Biochemist: Which surface of the target, a Bacteroidota protein containing a co-chaperone DjlA N-terminal domain, does this minibinder cover?

Target: MLTSRPFWDGIGGLAYAFAKADQNISPEEMRAFAEKIEKSFRHIPTNFPGRAEAILQLFYTLDYPPEKAYAEALQNLSTVKEEVRNYRFDILDVFRTVIGADGLLHPKEEEFLRRLDADLARISE

Starting binder: DDDDDDDDDDEDEDEGGSSKRAKKALRKFLKKSMGGDKSFEKKLEKIFKGEKRMKDIQEVIDEMPEKRPEAFDAFLKFLNR

Backbone model:
């Protein structure tokens, strides 16, 4: 199933909200995180490669409010419920892998994943 | 109408220089990549000046490939420099 602009804008916003919850992320760390996000979602068909990365890095450069980014990401995903329904578990698996691969999975990161799981399930209904 | 708010305030940084420089560099890059398109510069002002909304950022990202097919790829390269 081909994915659309709101899907990737949602992914970018979610990634940003996570990254900023971890306090002072440096520009180098954000670039590495953005690259990892882009690569990890390569298996999902799209006409908009790089869009999630662009959103993520724009939000970072503009110092976008993280909780606003999360809420608006969900709003965007809510406009493409069939795509979310089709890829919900892929989204969760990528975030779990990316968050856990570079360190210990702290309680805060588990809480983010639980919140995301619940919110994506709600959108998919 | 005609709103040309091209304001080039190059202020020297004091402490947050790297953050201010990154913002300035981004704005300058986006202005240049779109060839001085006034409609686009108006959208840029929204994301740099006022209360930021994802919708305003989406409008910028949507317009780049629509008006200049290679602008988005150049933008991604700029972000990863």
């Amino acid at each position: 199933m081909l994915t659309s602009r709101p899907f990737w804008d949602g992914i970018g916003g979610l990634a940003y909200a996570f990254a900023k919850a971890d306090q002072n992320i440096s520009p180098e760390e954000m670039r590495a995180f953005a690259e990892k996000i882009e690569k990890s979602f390569r298996h999902i068909p799209t006409n908009f490669p790089g869009r999630a990365e662009a959103i993520l890095q724009l939000f970072y450069t503009l110092d976008y409010p993280p909780e606003k980014a999360y809420a608006e990401a969900l709003q965007n995903l809510s406009t493409v419920k069939e795509e979310v329904r089709n890829y919900r578990f892929d989204i969760l698996d990528v975030f779990r892998t990316v968050i856990g691969a570079d360190g210990l999975l702290h309680p805060k990161e588990e809480e983010f994943l639980r919140r995301l799981d619940a919110d994506l399930a709600r959108i998919s209904e | 109408d005609d709103d040309d708010d091209d304001d080039d305030d190059d202020e020297d940084e004091d402490e947050g220089g790297s953050s201010k420089r990154a913002k300035k560099a981004l704005r300058k890059f986006l202005k240049k990549s779109m060839g001085g398109d006034k409609s686009f510069e108006k959208k840029l002002e929204k994301i740099f000046k006022g209360e930021k909304r994802m919708k305003d950022i989406q409008e910028v990202i949507d317009e780049m490939p629509e008006k200049r097919p290679e602008a988005f790829d150049a933008f991604l390269k700029f972000l990863n420099r």

Structural biologist: A mostly helical patch, with the target's Ala54, Ile55, Leu58, Phe59, Leu62 and Tyr64 bordered by charged Arg5, Asp9 and Arg51. Structures and outcomes here are all computed, with binding judged from modelled interfaces rather than measured. Each mutant is compared with the reference, the best design so far.

Biochemist: What does L30I+L76A do to the binder?

Structural biologist: Predicted affinity falls sharply. Binder position 30 stays off the interface. In helix 4, Leu76 covers the target's Gly50 and Ala54, which alanine seems too short to reach.

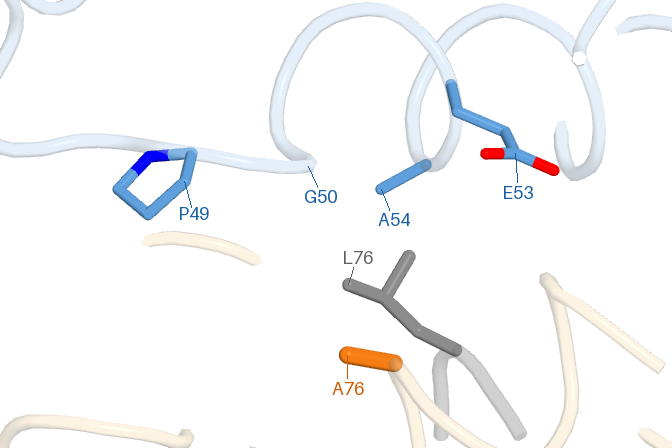
L76A beside target Gly50 and Ala54, with the old side chain gray, the new orange and target residues blue. Here and below, any dashes link polar atoms that lie close in one sampled model; the discussion ignores those that don't recur across predictions.

Biochemist: And K52M+Q58D?

Structural biologist: It is strongly disfavored by the calculation, with no reliable placement. The binder's loop residue Lys52 lay against target Leu62 and Tyr64, while Gln58 in helix 3 hydrogen-bonded to target Asp9 and Asn76. Aspartate may be too short to substitute.

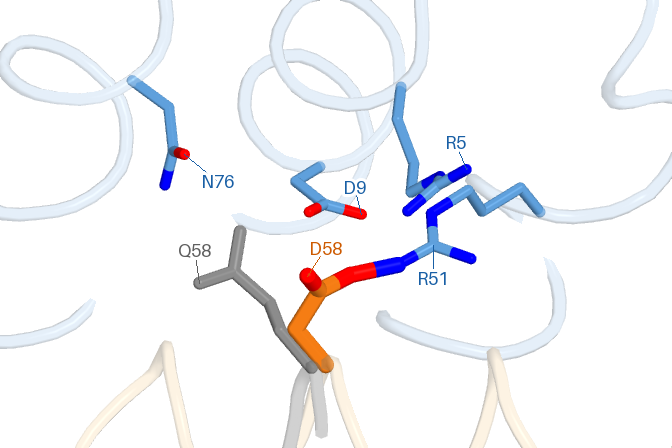
Q58D with target Asp9 and Asn76.

Biochemist: How about K52L+L76Y?

Structural biologist: It scores far below the reference. Binder Leu52 keeps lysine's contacts, so suspicion falls on Tyr76, which trades nonpolar contact for a hydrogen bond to target Glu53. Binder Asn80 loses its own bond to that glutamate.

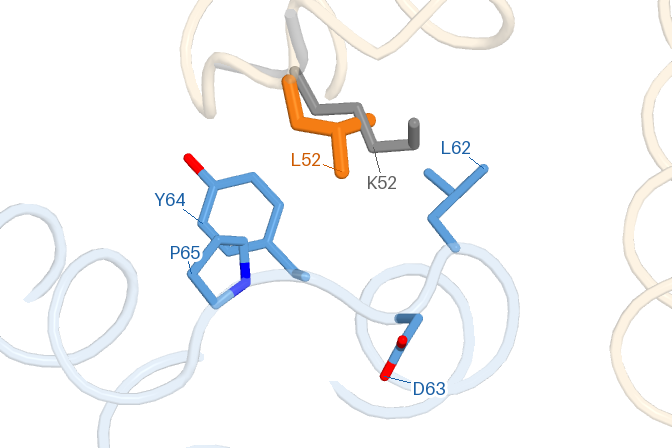
K52L near target Leu62 and Tyr64.

Biochemist: What comes of L26W+I47A+K52D+L79Y?

Structural biologist: The modelled interface deteriorates badly, leaving the binding mode uncertain. Binder Leu26 in helix 1 met target Leu58 and Thr61, Ile47 in helix 2 met Leu62, and Leu79 met Gln57. No single mutation can be blamed.

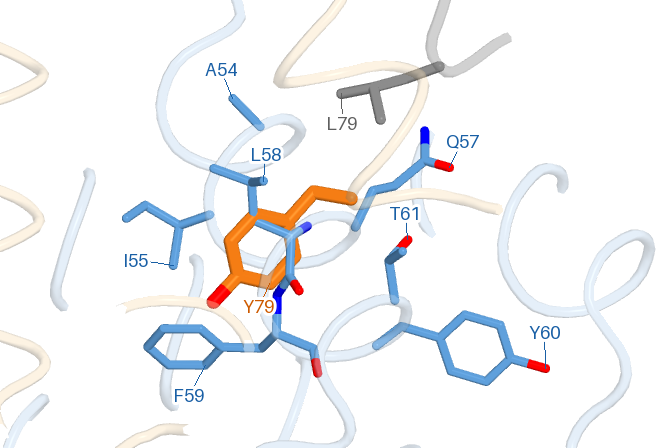
L79Y, laid onto the earlier pose, near target Gln57 and Tyr60.

Biochemist: And F29R+F48S+M54F+L76A?

Structural biologist: It is predicted to be highly deleterious and finds no dependable pose. Binder Phe48 rested on target Leu62, and Met54 lay among target Asp9, Ile55, Phe59 and Glu72. Phe29 made no lasting contact, though arginine there might disturb the binder's fold.

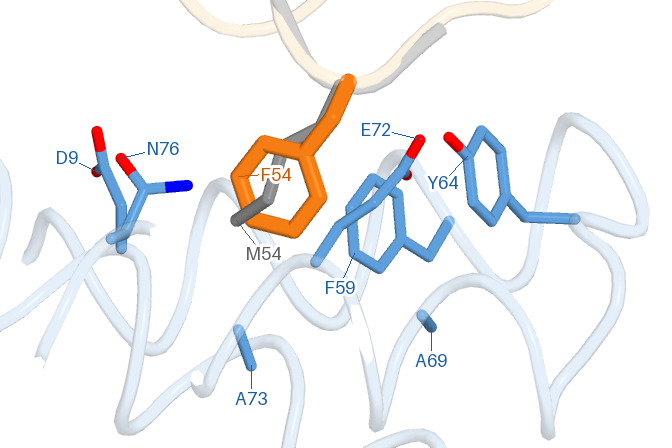
M54F with target Asp9, Phe59 and Glu72.

Biochemist: Where does A22P+F48Y+E51D+L76F land?

Structural biologist: Far below the reference, with docking unresolved. Binder Ala22 and Glu51 only grazed the target. Proline could disrupt helix 1, and the bulkier residues at 48 and 76 may fit their nonpolar sites poorly.

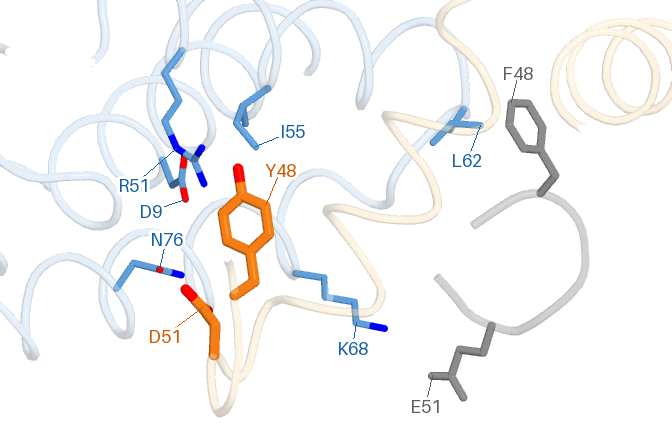
F48Y and E51D, laid onto the earlier pose, with target Leu62 and Lys68.

Biochemist: What about M54F+L76A by themselves?

Structural biologist: Predicted affinity falls. Binder Phe54 keeps methionine's partners and adds target Gly13 and Ala73, but Ala76 loses contact, and Asn80's bond to target Glu53 disappears. The ring's gains apparently don't compensate.

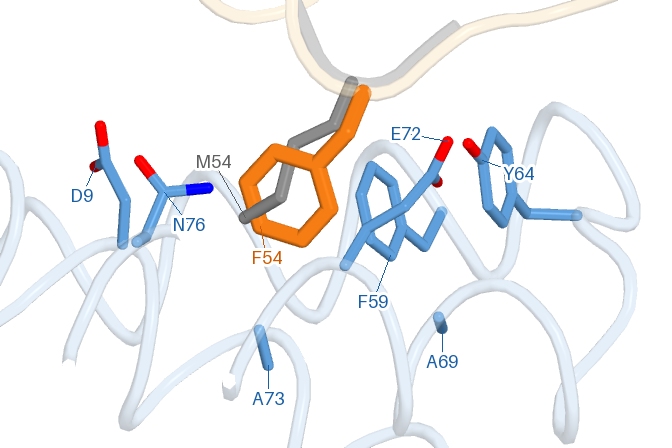
M54F among target Phe59, Glu72 and Ala73.

Biochemist: And I47G+Q58D+I61V+D62M?

Structural biologist: The calculation strongly disfavors it and cannot place it convincingly. In helix 3, binder Ile61 covered target Ala54, Ile55 and Leu58, and Asp62 formed salt bridges with target Arg5 and Arg51. Methionine cannot supply that charge, though any of these mutations might contribute.

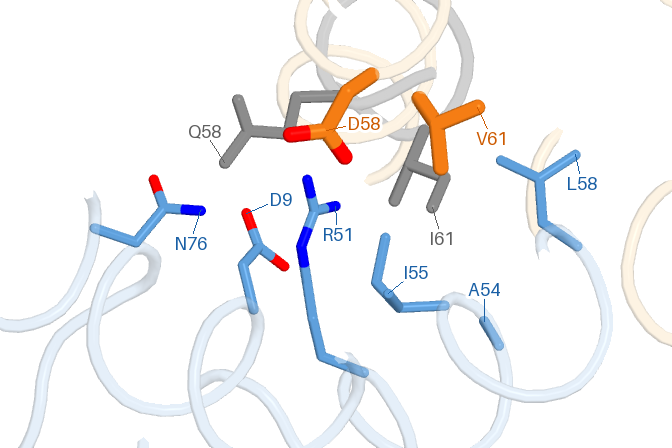
I61V and Q58D near target Ile55, Leu58 and Asp9.

Biochemist: What happens with N80P+R81Q, at the C-terminus?

Structural biologist: The modelled interface improves, making this the reference. Binder Pro80 gives up asparagine's hydrogen bonds to target Glu53 and Gln57, and Gln81 removes a positive charge near target Arg31. Binder Leu79 shifts from Gln57 to Arg31, Phe75 gains target Ala54, and Glu66 pairs with target Arg5. A stiffer tail or reduced repulsion could explain it.

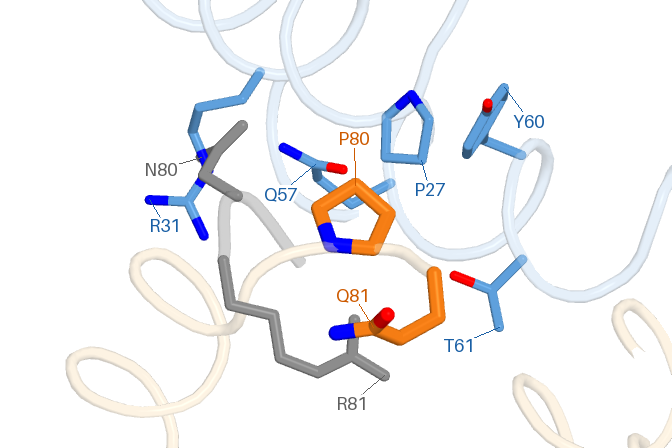
N80P and R81Q, with the old binder laid onto the new pose, near target Arg31 and Thr61.

Biochemist: On that background, what does K52E+L76Q do?

Structural biologist: Predicted affinity drops steeply, and no trustworthy pose emerges. Binder Leu76 was covering target Gly50, Glu53 and Ala54, where polar glutamine may fit poorly. Glu52 also reverses a charge, so the causes are entangled.

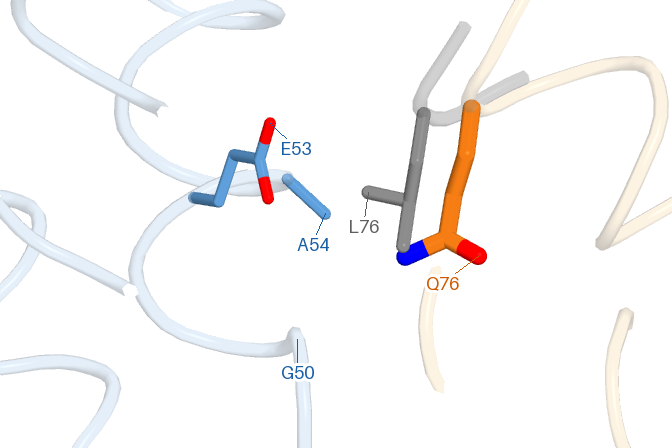
L76Q with target Gly50, Glu53 and Ala54.

Biochemist: And M54F+L76A on this reference?

Structural biologist: It scores far lower. Binder Phe54 adds contact with target Glu72 and a backbone hydrogen bond to Tyr64, while Ala76 has only a backbone bond to target Gln57. Losing leucine's packing is again the likelier cost.

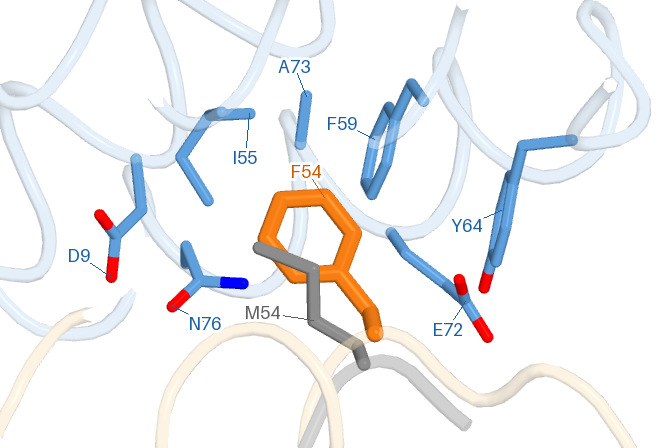
M54F beside target Phe59, Tyr64 and Glu72.

Biochemist: How does I61W+K77W fare?

Structural biologist: It is heavily disfavored by the calculation, its position left in doubt. Binder Ile61 sat among target Arg51, Ala54, Ile55 and Leu58, where tryptophan is probably too bulky. Binder Lys77 bonded to target Arg31 through the backbone, and its replacement may matter too.

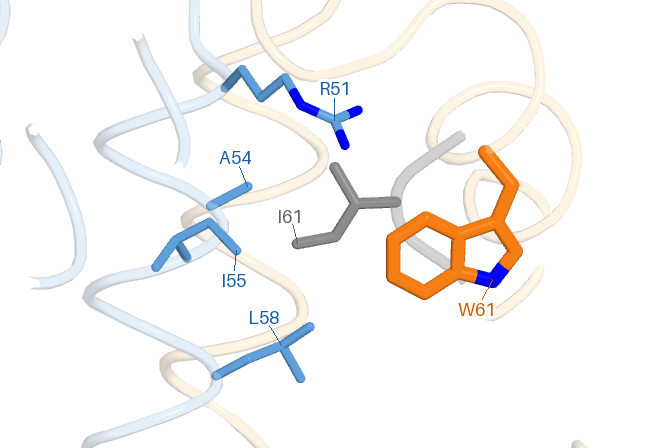
I61W, laid onto the earlier pose, against target Ala54, Ile55 and Leu58.

Biochemist: And L26V+I47P+D62P+L76K?

Structural biologist: The modelled interface deteriorates greatly, and the binder sits differently. Its residues 26, 62 and 76 lose their contacts, salt bridges included, while Pro47 merely brushes target Thr61. The prolines may distort helices 2 and 3.

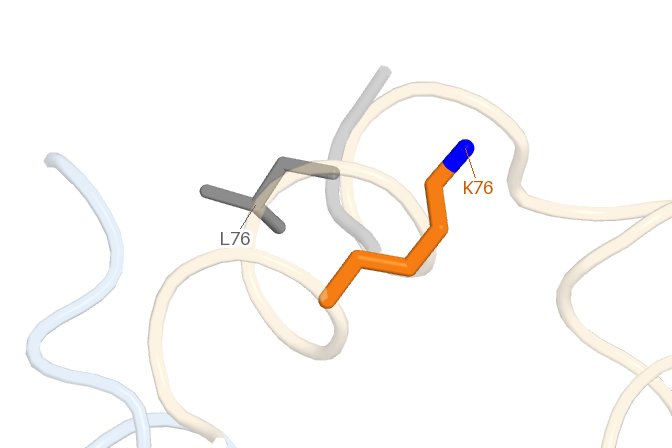
L76K, with the old binder laid onto the new pose and no target residue close enough to draw.

Biochemist: What about A22V+K52P+E63H+R68K?

Structural biologist: Predicted affinity rises, and this becomes the reference. Binder Pro52 still meets target Leu62 and Tyr64, without the backbone bond to target Lys68, and may stiffen its loop. Binder Val22 skims target Pro27 and Thr61, while His63 and Lys68 stay off the interface. Binder Lys77 and Leu79 engage target Arg31 further, and Leu79 reaches Met30, though Glu66's salt bridge goes. No mutation can be credited alone.

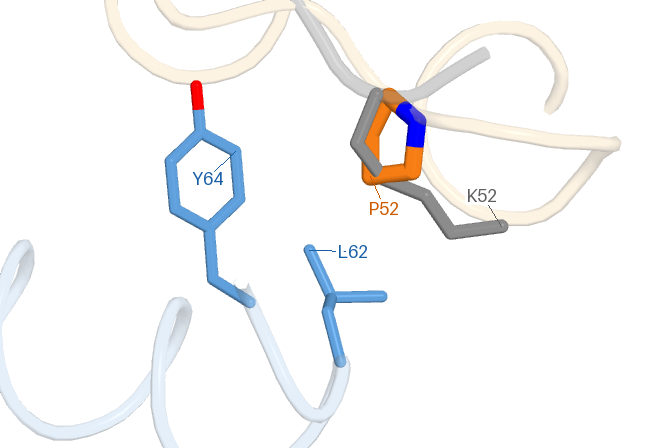
K52P against target Leu62 and Tyr64.

Biochemist: And Q58E+I61V?

Structural biologist: It is predicted to be neutral, so the reference stays. Binder Glu58 keeps the hydrogen bond to target Asn76 but loses that to Asp9, now a neighboring like charge. Binder Val61 no longer reaches target Leu58. The contacts don't explain why these losses are tolerated.

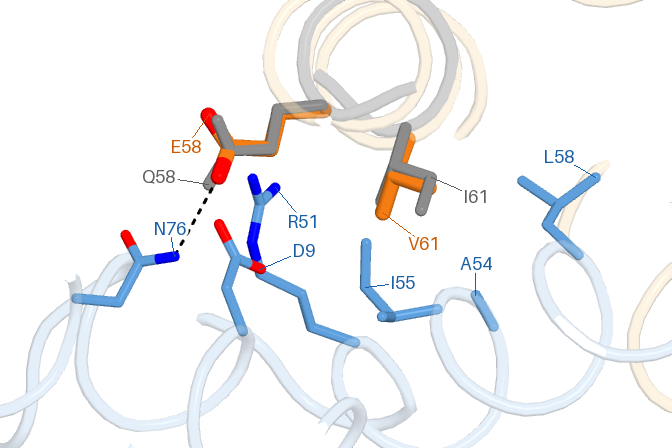
I61V and Q58E with target Leu58, Asp9 and Asn76.

Biochemist: What does Q58E+F75L give?

Structural biologist: It scores below the reference. Binder Glu58 behaves as before, while Leu75 in helix 4 keeps target Leu58 but loses Ala54. Binder Pro52 also slips off target Leu62, despite gaining backbone bonds. Since Q58E was tolerated alongside I61V, the missing ring is the likelier cause.

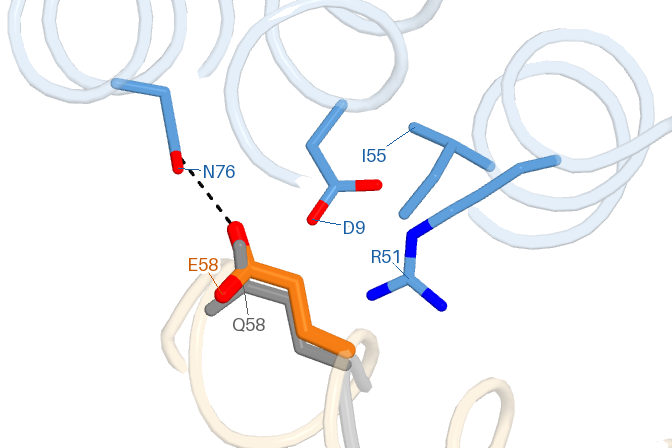
Q58E near target Asp9 and Asn76.

Biochemist: And D1S+P80S?

Structural biologist: The calculation disfavors it. Binder position 1 stays clear of the target. Pro80 had settled against target Pro27 and Glu28, whereas serine only grazes Arg31 and Glu53, and binder Leu76 trades target Glu53 and Gln57 for Gly50. Proline plausibly holds the tail in place.

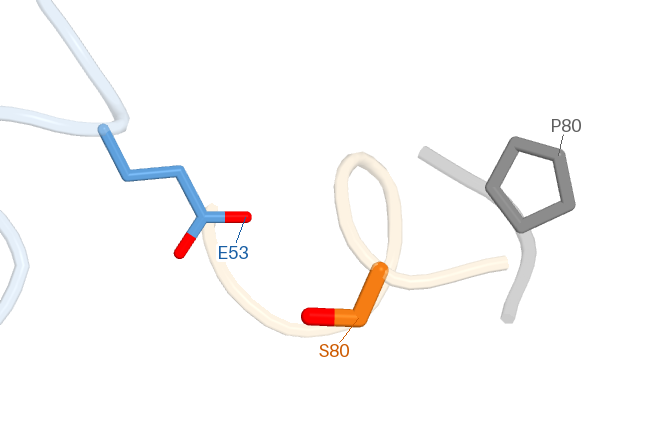
P80S, with the old binder laid onto the new pose, near target Glu53.

Biochemist: Which design is best overall?

Structural biologist: The one carrying A22V+K52P+E63H+R68K+N80P+R81Q, which scores far above the start and has a confidently predicted interface.

Final binder: DDDDDDDDDDEDEDEGGSSKRVKKALRKFLKKSMGGDKSFEKKLEKIFKGEPRMKDIQEVIDHMPEKKPEAFDAFLKFLPQ

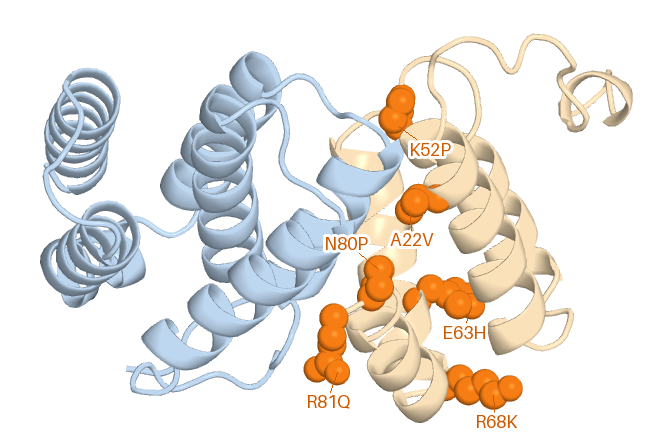
The final complex, with the target pale blue, the binder pale orange and side chains that differ from the start as orange spheres.

Biochemist: So what does this target want from a binder?

Structural biologist: The predictions favor a nonpolar center: binder Met54, Ile57, Ile61, Phe72, Phe75 and Leu76 over the target's stretch from Gly50 to Tyr64, with Ile47, Phe48 and Pro52 around target Leu62. At the rim, they favor acidic binder Asp62 facing target Arg5 and Arg51, and a hydrogen-bonding side chain at 58 that reaches target Asn76. In the binder's tail, Leu79 lies against target Met30 and Arg31, and Pro80 against Pro27 and Glu28.

Mutations came in groups, so individual preferences are inferences. Still, every mutant replacing binder Leu76 scores lower. The predictions also argue against prolines within helices, tryptophan at 61, aspartate at 58, and losing the ring at 75 or the charge at 62.